# Side-chain replacements in a minibinder against a Bradyrhizobium MmcQ/YjbR protein

The starting design was a 72-residue, three-helix minibinder that laid its first helix across the target, an MmcQ/YjbR family DNA-binding protein from Bradyrhizobium. All structures and binding outcomes here were computed, and none was measured in an experiment.

Target sequence: MSQARFRKIALSLPDAVEGAHRGHADFRVGTRIFATLGYPDADWGMVKLTPEQQAMVVEAEPEIFRPVPGGWGKGGSTNVRLAKADPATLRSALTMARDNITARPAKKAPVKNARAKKSS

Starting design: MKITEEQYRFYYFAAVVLLSDEYGIDVDSLSEEQLRIIVIKAIEKGGLDFEDEEKAMEVFQGYIEFLVEAMQ

Backbone model:
Amino acid sequence: MSQARFRKIALSLPDAVEGAHRGHADFRVGTRIFATLGYPDADWGMVKLTPEQQAMVVEAEPEIFRPVPGGWGKGGSTNVRLAKADPATLRSALTMARDNITARPAKKAPVKNARAKKSS
Amino acid sequence: MKITEEQYRFYYFAAVVLLSDEYGIDVDSLSEEQLRIIVIKAIEKGGLDFEDEEKAMEVFQGYIEFLVEAMQ
């Protein structure tokens, strides 16, 4: 129903952390974003789904989900109407988006703070 | 070149997600100005006409890939 509900559910997922860009929250595993709040406006979130998952949720719940416009949306990025989305629907979509990160390795990443400092 | 705030916001959010998800870049390592410059340059490379958003997105992705290579 609100950004707070979306945020709480996103952060309940394994390894999920919150970041921000241009003053808007995003949700990541490591550095990889699977969901955001505030685009196109405060009434919406976004979940990064596959095109197949997008088609399924849009067909099932067209009042809640719609593709992000244009080429960005054709890749599966999907807007979520926060006022219409119940907790179970949010959890399902956010879980899919979060899990997609582990199923698809990044193409290329700078190796910058790759060294783990472990002390006991 | 003239871009609307809506066009800018669209490509800005697309850039943040693309850099993060496709390339695994820590977007916090880029300043807001660096991201703004990336978005504007990519829009300029694709032209001012957003009629062919798939082509605009391809140009945008290619420029980001160039930047990732340069950051190595």

Binder Phe10, Phe13, Ala14 and Val17 gathered around target Trp72, joined by Met57 from the binder's third helix. Binder Ser20 hydrogen-bonded to the target backbone, and Asp21 beside it formed salt bridges with target Arg32, Lys48 and Arg104.

Each step was compared with the reference, the best design up to that point. Residues belong to the binder unless marked as the target's.

## 1. Phe10Ile and Glu32Asp

With Phe10Ile and Glu32Asp, the design was predicted to bind more weakly. Phe10 had rested against target Tyr39, Pro69 and Trp72, while Glu32, in helix 2, had hydrogen-bonded to the backbone of target Arg22. Shorter side chains may have fallen short of these partners, but there was no reliable pose to inspect.

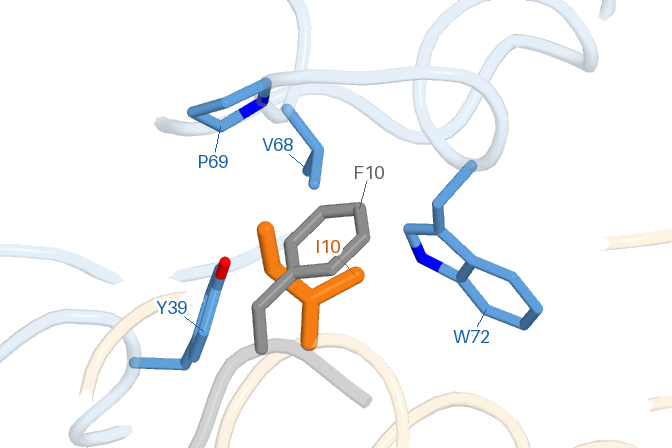
Phe10Ile, with the old side chain in gray, the new one in orange, and target Tyr39, Val68, Pro69 and Trp72 in blue. Each close-up shows one of several predicted models, with close polar atoms joined by dashes; some don't hold up in repeat predictions, and the text doesn't count them.

## 2. Phe10Trp and Val27Arg

Phe10Trp with Val27Arg made predicted binding far weaker. The variant could not be placed confidently. Tryptophan may have been too bulky beside target Trp72, or the new arginine may have repelled target Arg28, which Val27 had only grazed from its loop.

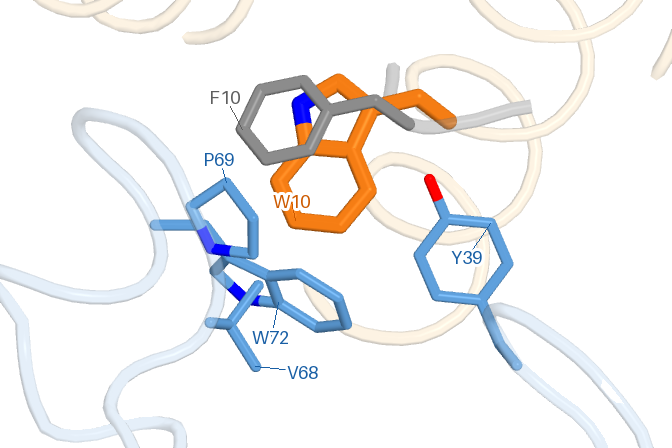
Phe10Trp among target Tyr39, Val68, Pro69 and Trp72.

## 3. Ser20Trp and Glu32Tyr

The variant carrying Ser20Trp and Glu32Tyr was predicted to bind much more weakly. Ser20 had hydrogen-bonded to the backbone of target Thr31 and Ile33, a close approach that a large indole probably could not make. Glu32's hydrogen bond was also at stake, and the uncertain pose left the cause open.

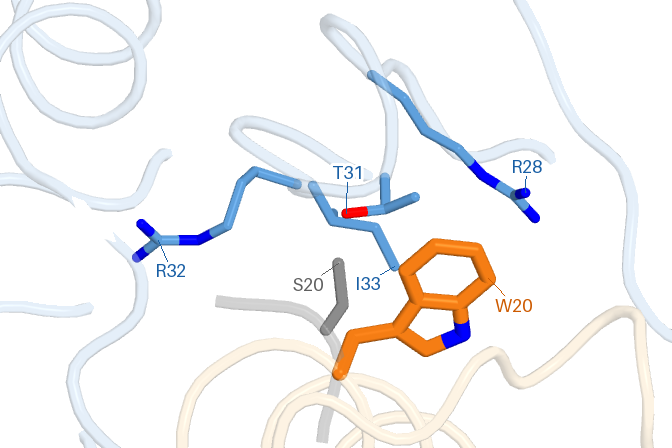
Ser20Trp beside target Arg28, Thr31, Arg32 and Ile33.

## 4. Glu32Arg and Glu54Ile

Glu32Arg and Glu54Ile left predicted binding about the same, and neither was kept. Arg32 lay against target Arg22 despite their like charges. In helix 3, position 54 traded a salt bridge with target Lys74 for contact with target Gly70. Neither glutamate seemed essential, although opposing effects could have cancelled.

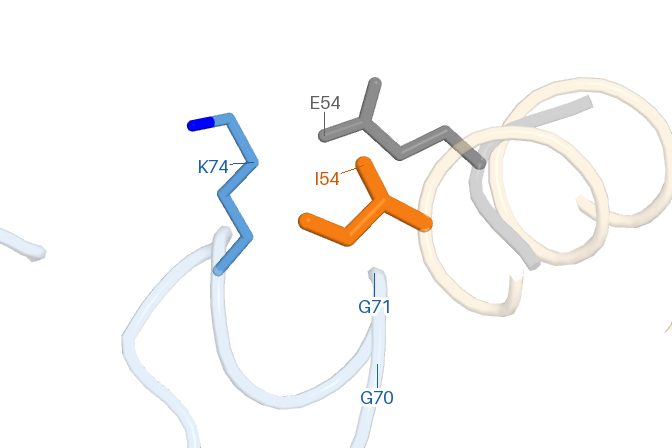
Glu54Ile near target Gly70, Gly71 and Lys74.

## 5. Phe13Trp and Ser20Trp

Pairing Phe13Trp with Ser20Trp gave a design predicted to bind more weakly. Phe13 had nestled among target His21, His24, Tyr39 and Trp72. No dependable pose emerged, but both replacements added bulk where the fit was probably already snug.

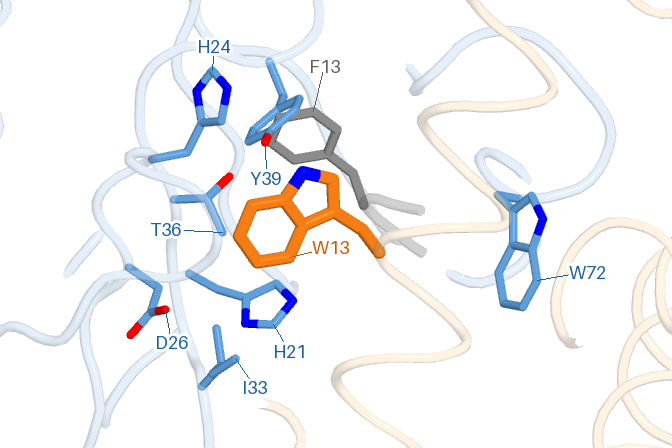
Phe13Trp with nearby target residues, including His21, His24, Tyr39 and Trp72.

## 6. Ser20Tyr and Gly24Phe

Predicted binding fell sharply with Ser20Tyr and Gly24Phe. The backbone of Gly24, just past helix 1, had hydrogen-bonded to target Thr31. Phenylalanine allows fewer backbone shapes than glycine and may have strained this loop, while tyrosine may have crowded the serine's site. The variant's own placement remained uncertain.

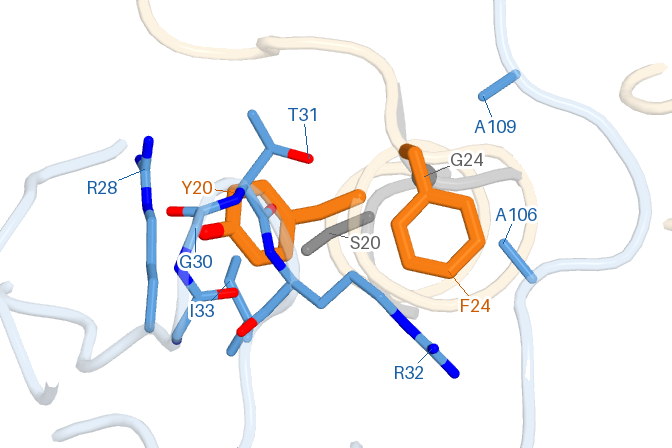
Ser20Tyr and Gly24Phe laid onto the earlier design's pose, near target Thr31, Arg32 and Ile33.

## 7. Phe13Ala and Met57Ile

After Phe13Ala and Met57Ile, the binder was predicted to bind more weakly. Both original side chains had touched target Trp72. Alanine probably left a hollow, and branched isoleucine may have lacked methionine's reach, though no trustworthy pose showed either effect.

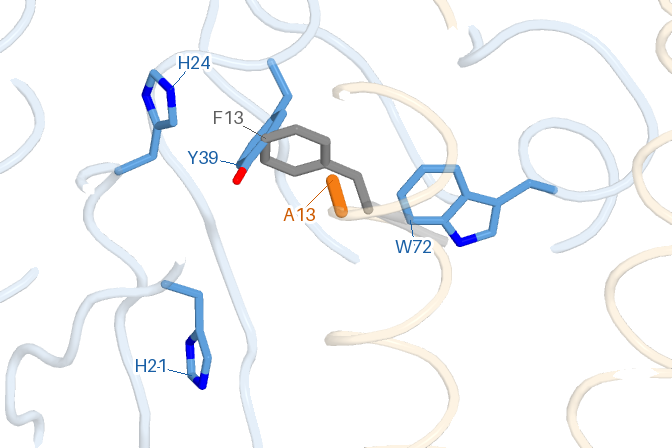
Phe13Ala among target His21, His24, Tyr39 and Trp72.

## 8. Val68Leu and Glu69Asp

The replacements Val68Leu and Glu69Asp made no clear difference to predicted binding. These positions, late in helix 3, had no lasting contact with the target before or after. The starting design remained the reference.

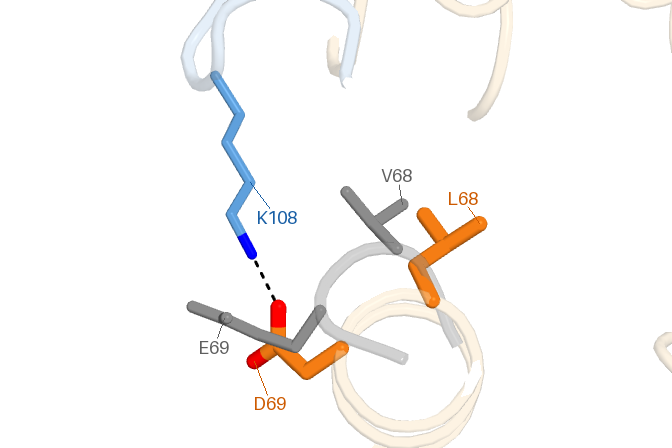
Glu69Asp and Val68Leu with target Lys108.

## 9. Asp21Glu and Val68Ala

With Asp21Glu and Val68Ala, the design was predicted to bind more tightly and became the reference. Glu21 kept the salt bridges to target Arg32 and Lys48, lost the one to target Arg104, and newly touched target Ile33 and Ile101. Its extra methylene plausibly suited a site that mixed positive charge with nonpolar surface.

Ala68 only brushed target Ala109, but Glu69 now rested against that residue, and Glu22 gained a salt bridge with target Lys107. Either replacement could therefore have contributed.

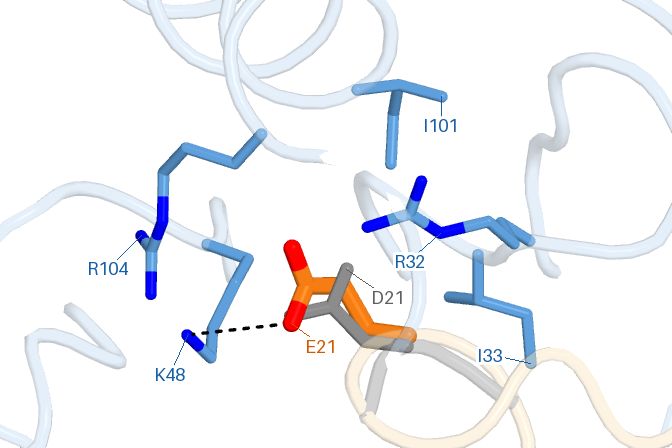
Asp21Glu among target Arg32, Ile33, Lys48, Ile101 and Arg104.

## 10. Glu21Asp and Met57Glu

Glu21Asp together with Met57Glu was predicted to bind far more weakly than the new reference. Aspartate retained the salt bridges but no longer reached target Ile33 or Ile101. Position 57 exchanged its packing against target Gly71 and Trp72 for a hydrogen bond to that glycine's backbone. Lost nonpolar contact at both sites may explain the drop.

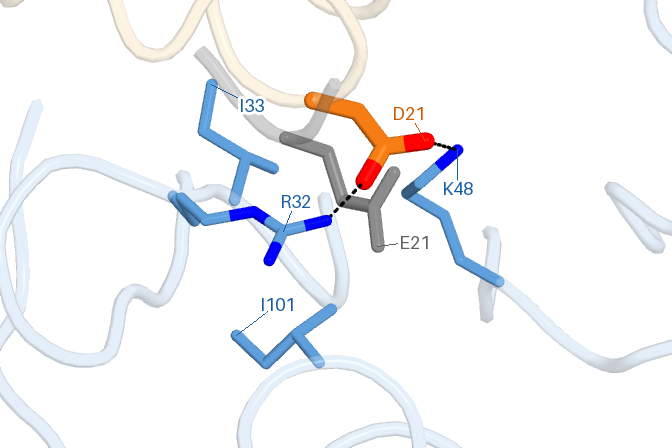
Glu21Asp beside target Arg32, Ile33, Lys48 and Ile101.

## 11. Glu21Asp and Ala56Ser

Combining Glu21Asp with Ala56Ser weakened predicted binding. Position 56, in helix 3, made no persistent target contact as either residue, whereas Asp21 again lost touch with target Ile33 and Ile101. This pointed to the value of glutamate's length, without isolating it.

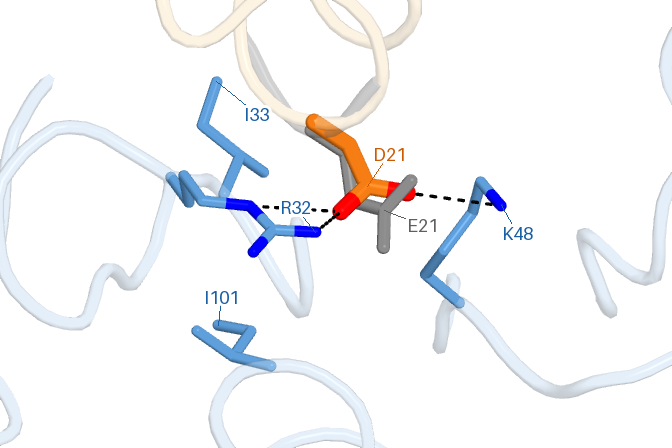
Glu21Asp with target Arg32, Ile33, Lys48 and Ile101 around it.

## 12. Ala56Ser and Met57Glu

The design with Ala56Ser and Met57Glu was predicted to bind far more tightly, and both replacements joined the reference. Ser56 hydrogen-bonded to the backbone of target Gly71. Glu57 gave up target Trp72 but stayed against target Gly71 and formed a salt bridge with target Lys74. Elsewhere, Leu18 met target Trp72, and Phe50 met target Pro69.

Each replacement had earlier appeared in a losing variant alongside Asp21. Their benefit thus seemed to depend on each other, on Glu21, or on both.

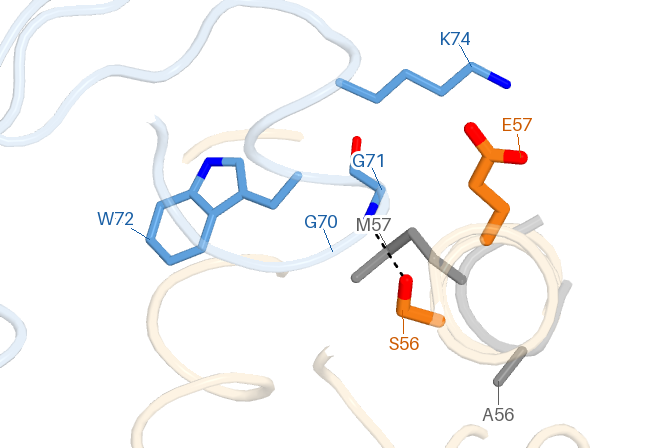
Met57Glu and Ala56Ser beside target Gly70, Gly71, Trp72 and Lys74.

## 13. Ser20Tyr and Glu51Ile

Much weaker binding was predicted for Ser20Tyr with Glu51Ile. The pose was unresolved, but Glu51 had merely skimmed target Pro69 and Gly70 from its loop. The likelier cause was Tyr20, since every variant with a large ring there had fared poorly.

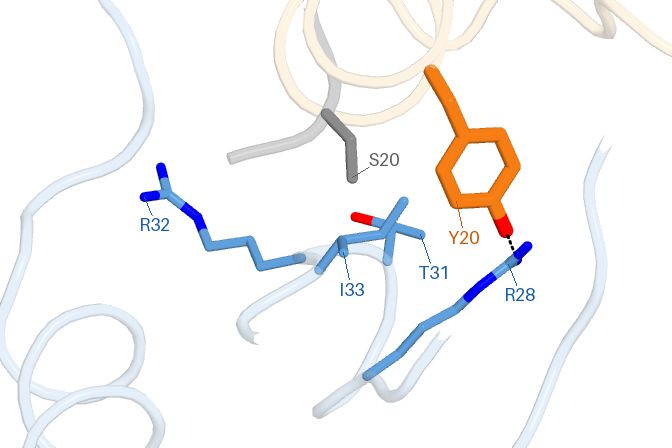
Ser20Tyr near target Arg28, Thr31, Arg32 and Ile33.

## 14. Ala14Val and Asp26Asn

Ala14Val and Asp26Asn yielded a variant predicted to bind more weakly. Val14 still touched target Trp72, and the loop residue Asn26 still touched target Thr31. However, Phe13 and Leu18 both lost contact with target Trp72. Valine may have wedged them away, though removing the negative charge at position 26 could also have mattered.

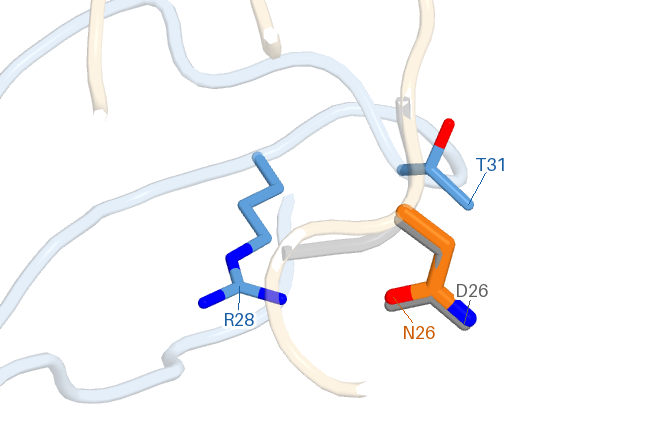
Asp26Asn beside target Arg28 and Thr31.

## 15. Arg9Glu and Phe60Leu

With Arg9Glu and Phe60Leu, predicted binding became far weaker. In helix 1, position 9 swapped hydrogen bonds to the backbone of target Gly38 and Pro40 for a salt bridge with target Arg22. In helix 3, Leu60 kept phenylalanine's contacts with target Gly71 and Trp72, yet binder Phe13, Val17 and Leu18 all parted from that tryptophan. The new charge pair apparently could not compensate for the rearranged cluster.

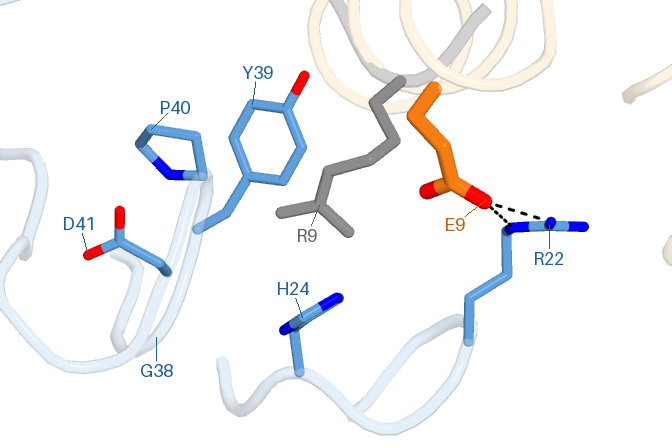
Arg9Glu with nearby target residues, including Arg22, Gly38, Tyr39 and Pro40.

## 16. Val59Thr and Phe60Leu

The variant bearing Val59Thr and Phe60Leu was predicted to bind much more weakly. Position 59 had no stable target contact in either form. Leu60 held on to target Trp72 but lost target Gly71, and Phe13 again separated from the tryptophan. Both Leu60 variants suggested that the phenyl ring supported the surrounding packing, although neither tested it alone.

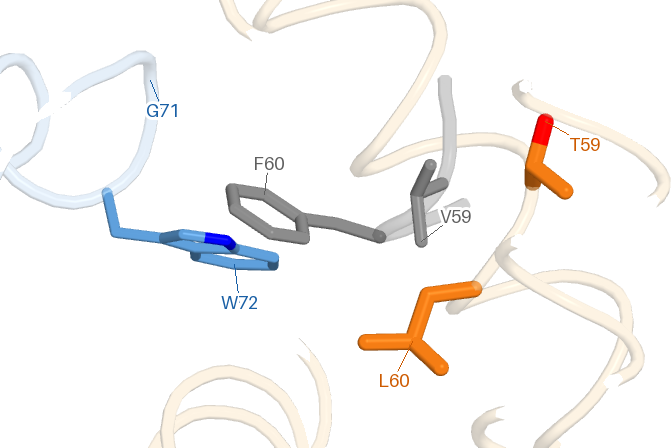
Phe60Leu and Val59Thr near target Gly71 and Trp72.

## The final design and what this target wants

The best design came from step 12. It carried Asp21Glu, Ala56Ser, Met57Glu and Val68Ala, had a confidently modelled interface, and was predicted to bind far more tightly than the start.

Final design: MKITEEQYRFYYFAAVVLLSEEYGIDVDSLSEEQLRIIVIKAIEKGGLDFEDEEKSEEVFQGYIEFLAEAMQ

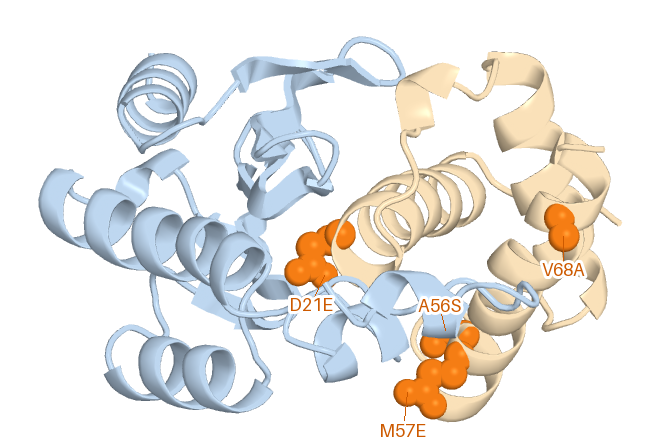
The whole final complex, with the target in pale blue, the binder in pale orange, and side chains that differ from the start as orange spheres.

The predictions favored a closely fitted nonpolar cluster around target Trp72, with phenylalanine at binder positions 10, 13 and 60, a small alanine at 14, and support from Val17 and Leu18. Around it, they favored Arg9, Ser20 and Gly24 for hydrogen bonds to the target, and Glu21 to reach both charged and nonpolar partners. With Glu21 present, Ser56 and Glu57 together suited the backbone of target Gly71 and the charge of target Lys74.

They disfavored aromatic bulk at position 20, resizing the cluster's side chains, and shortening Glu21, while positions 32, 54, 68 and 69 appeared more tolerant. Because replacements always came in pairs, each preference at a single position remained an inference.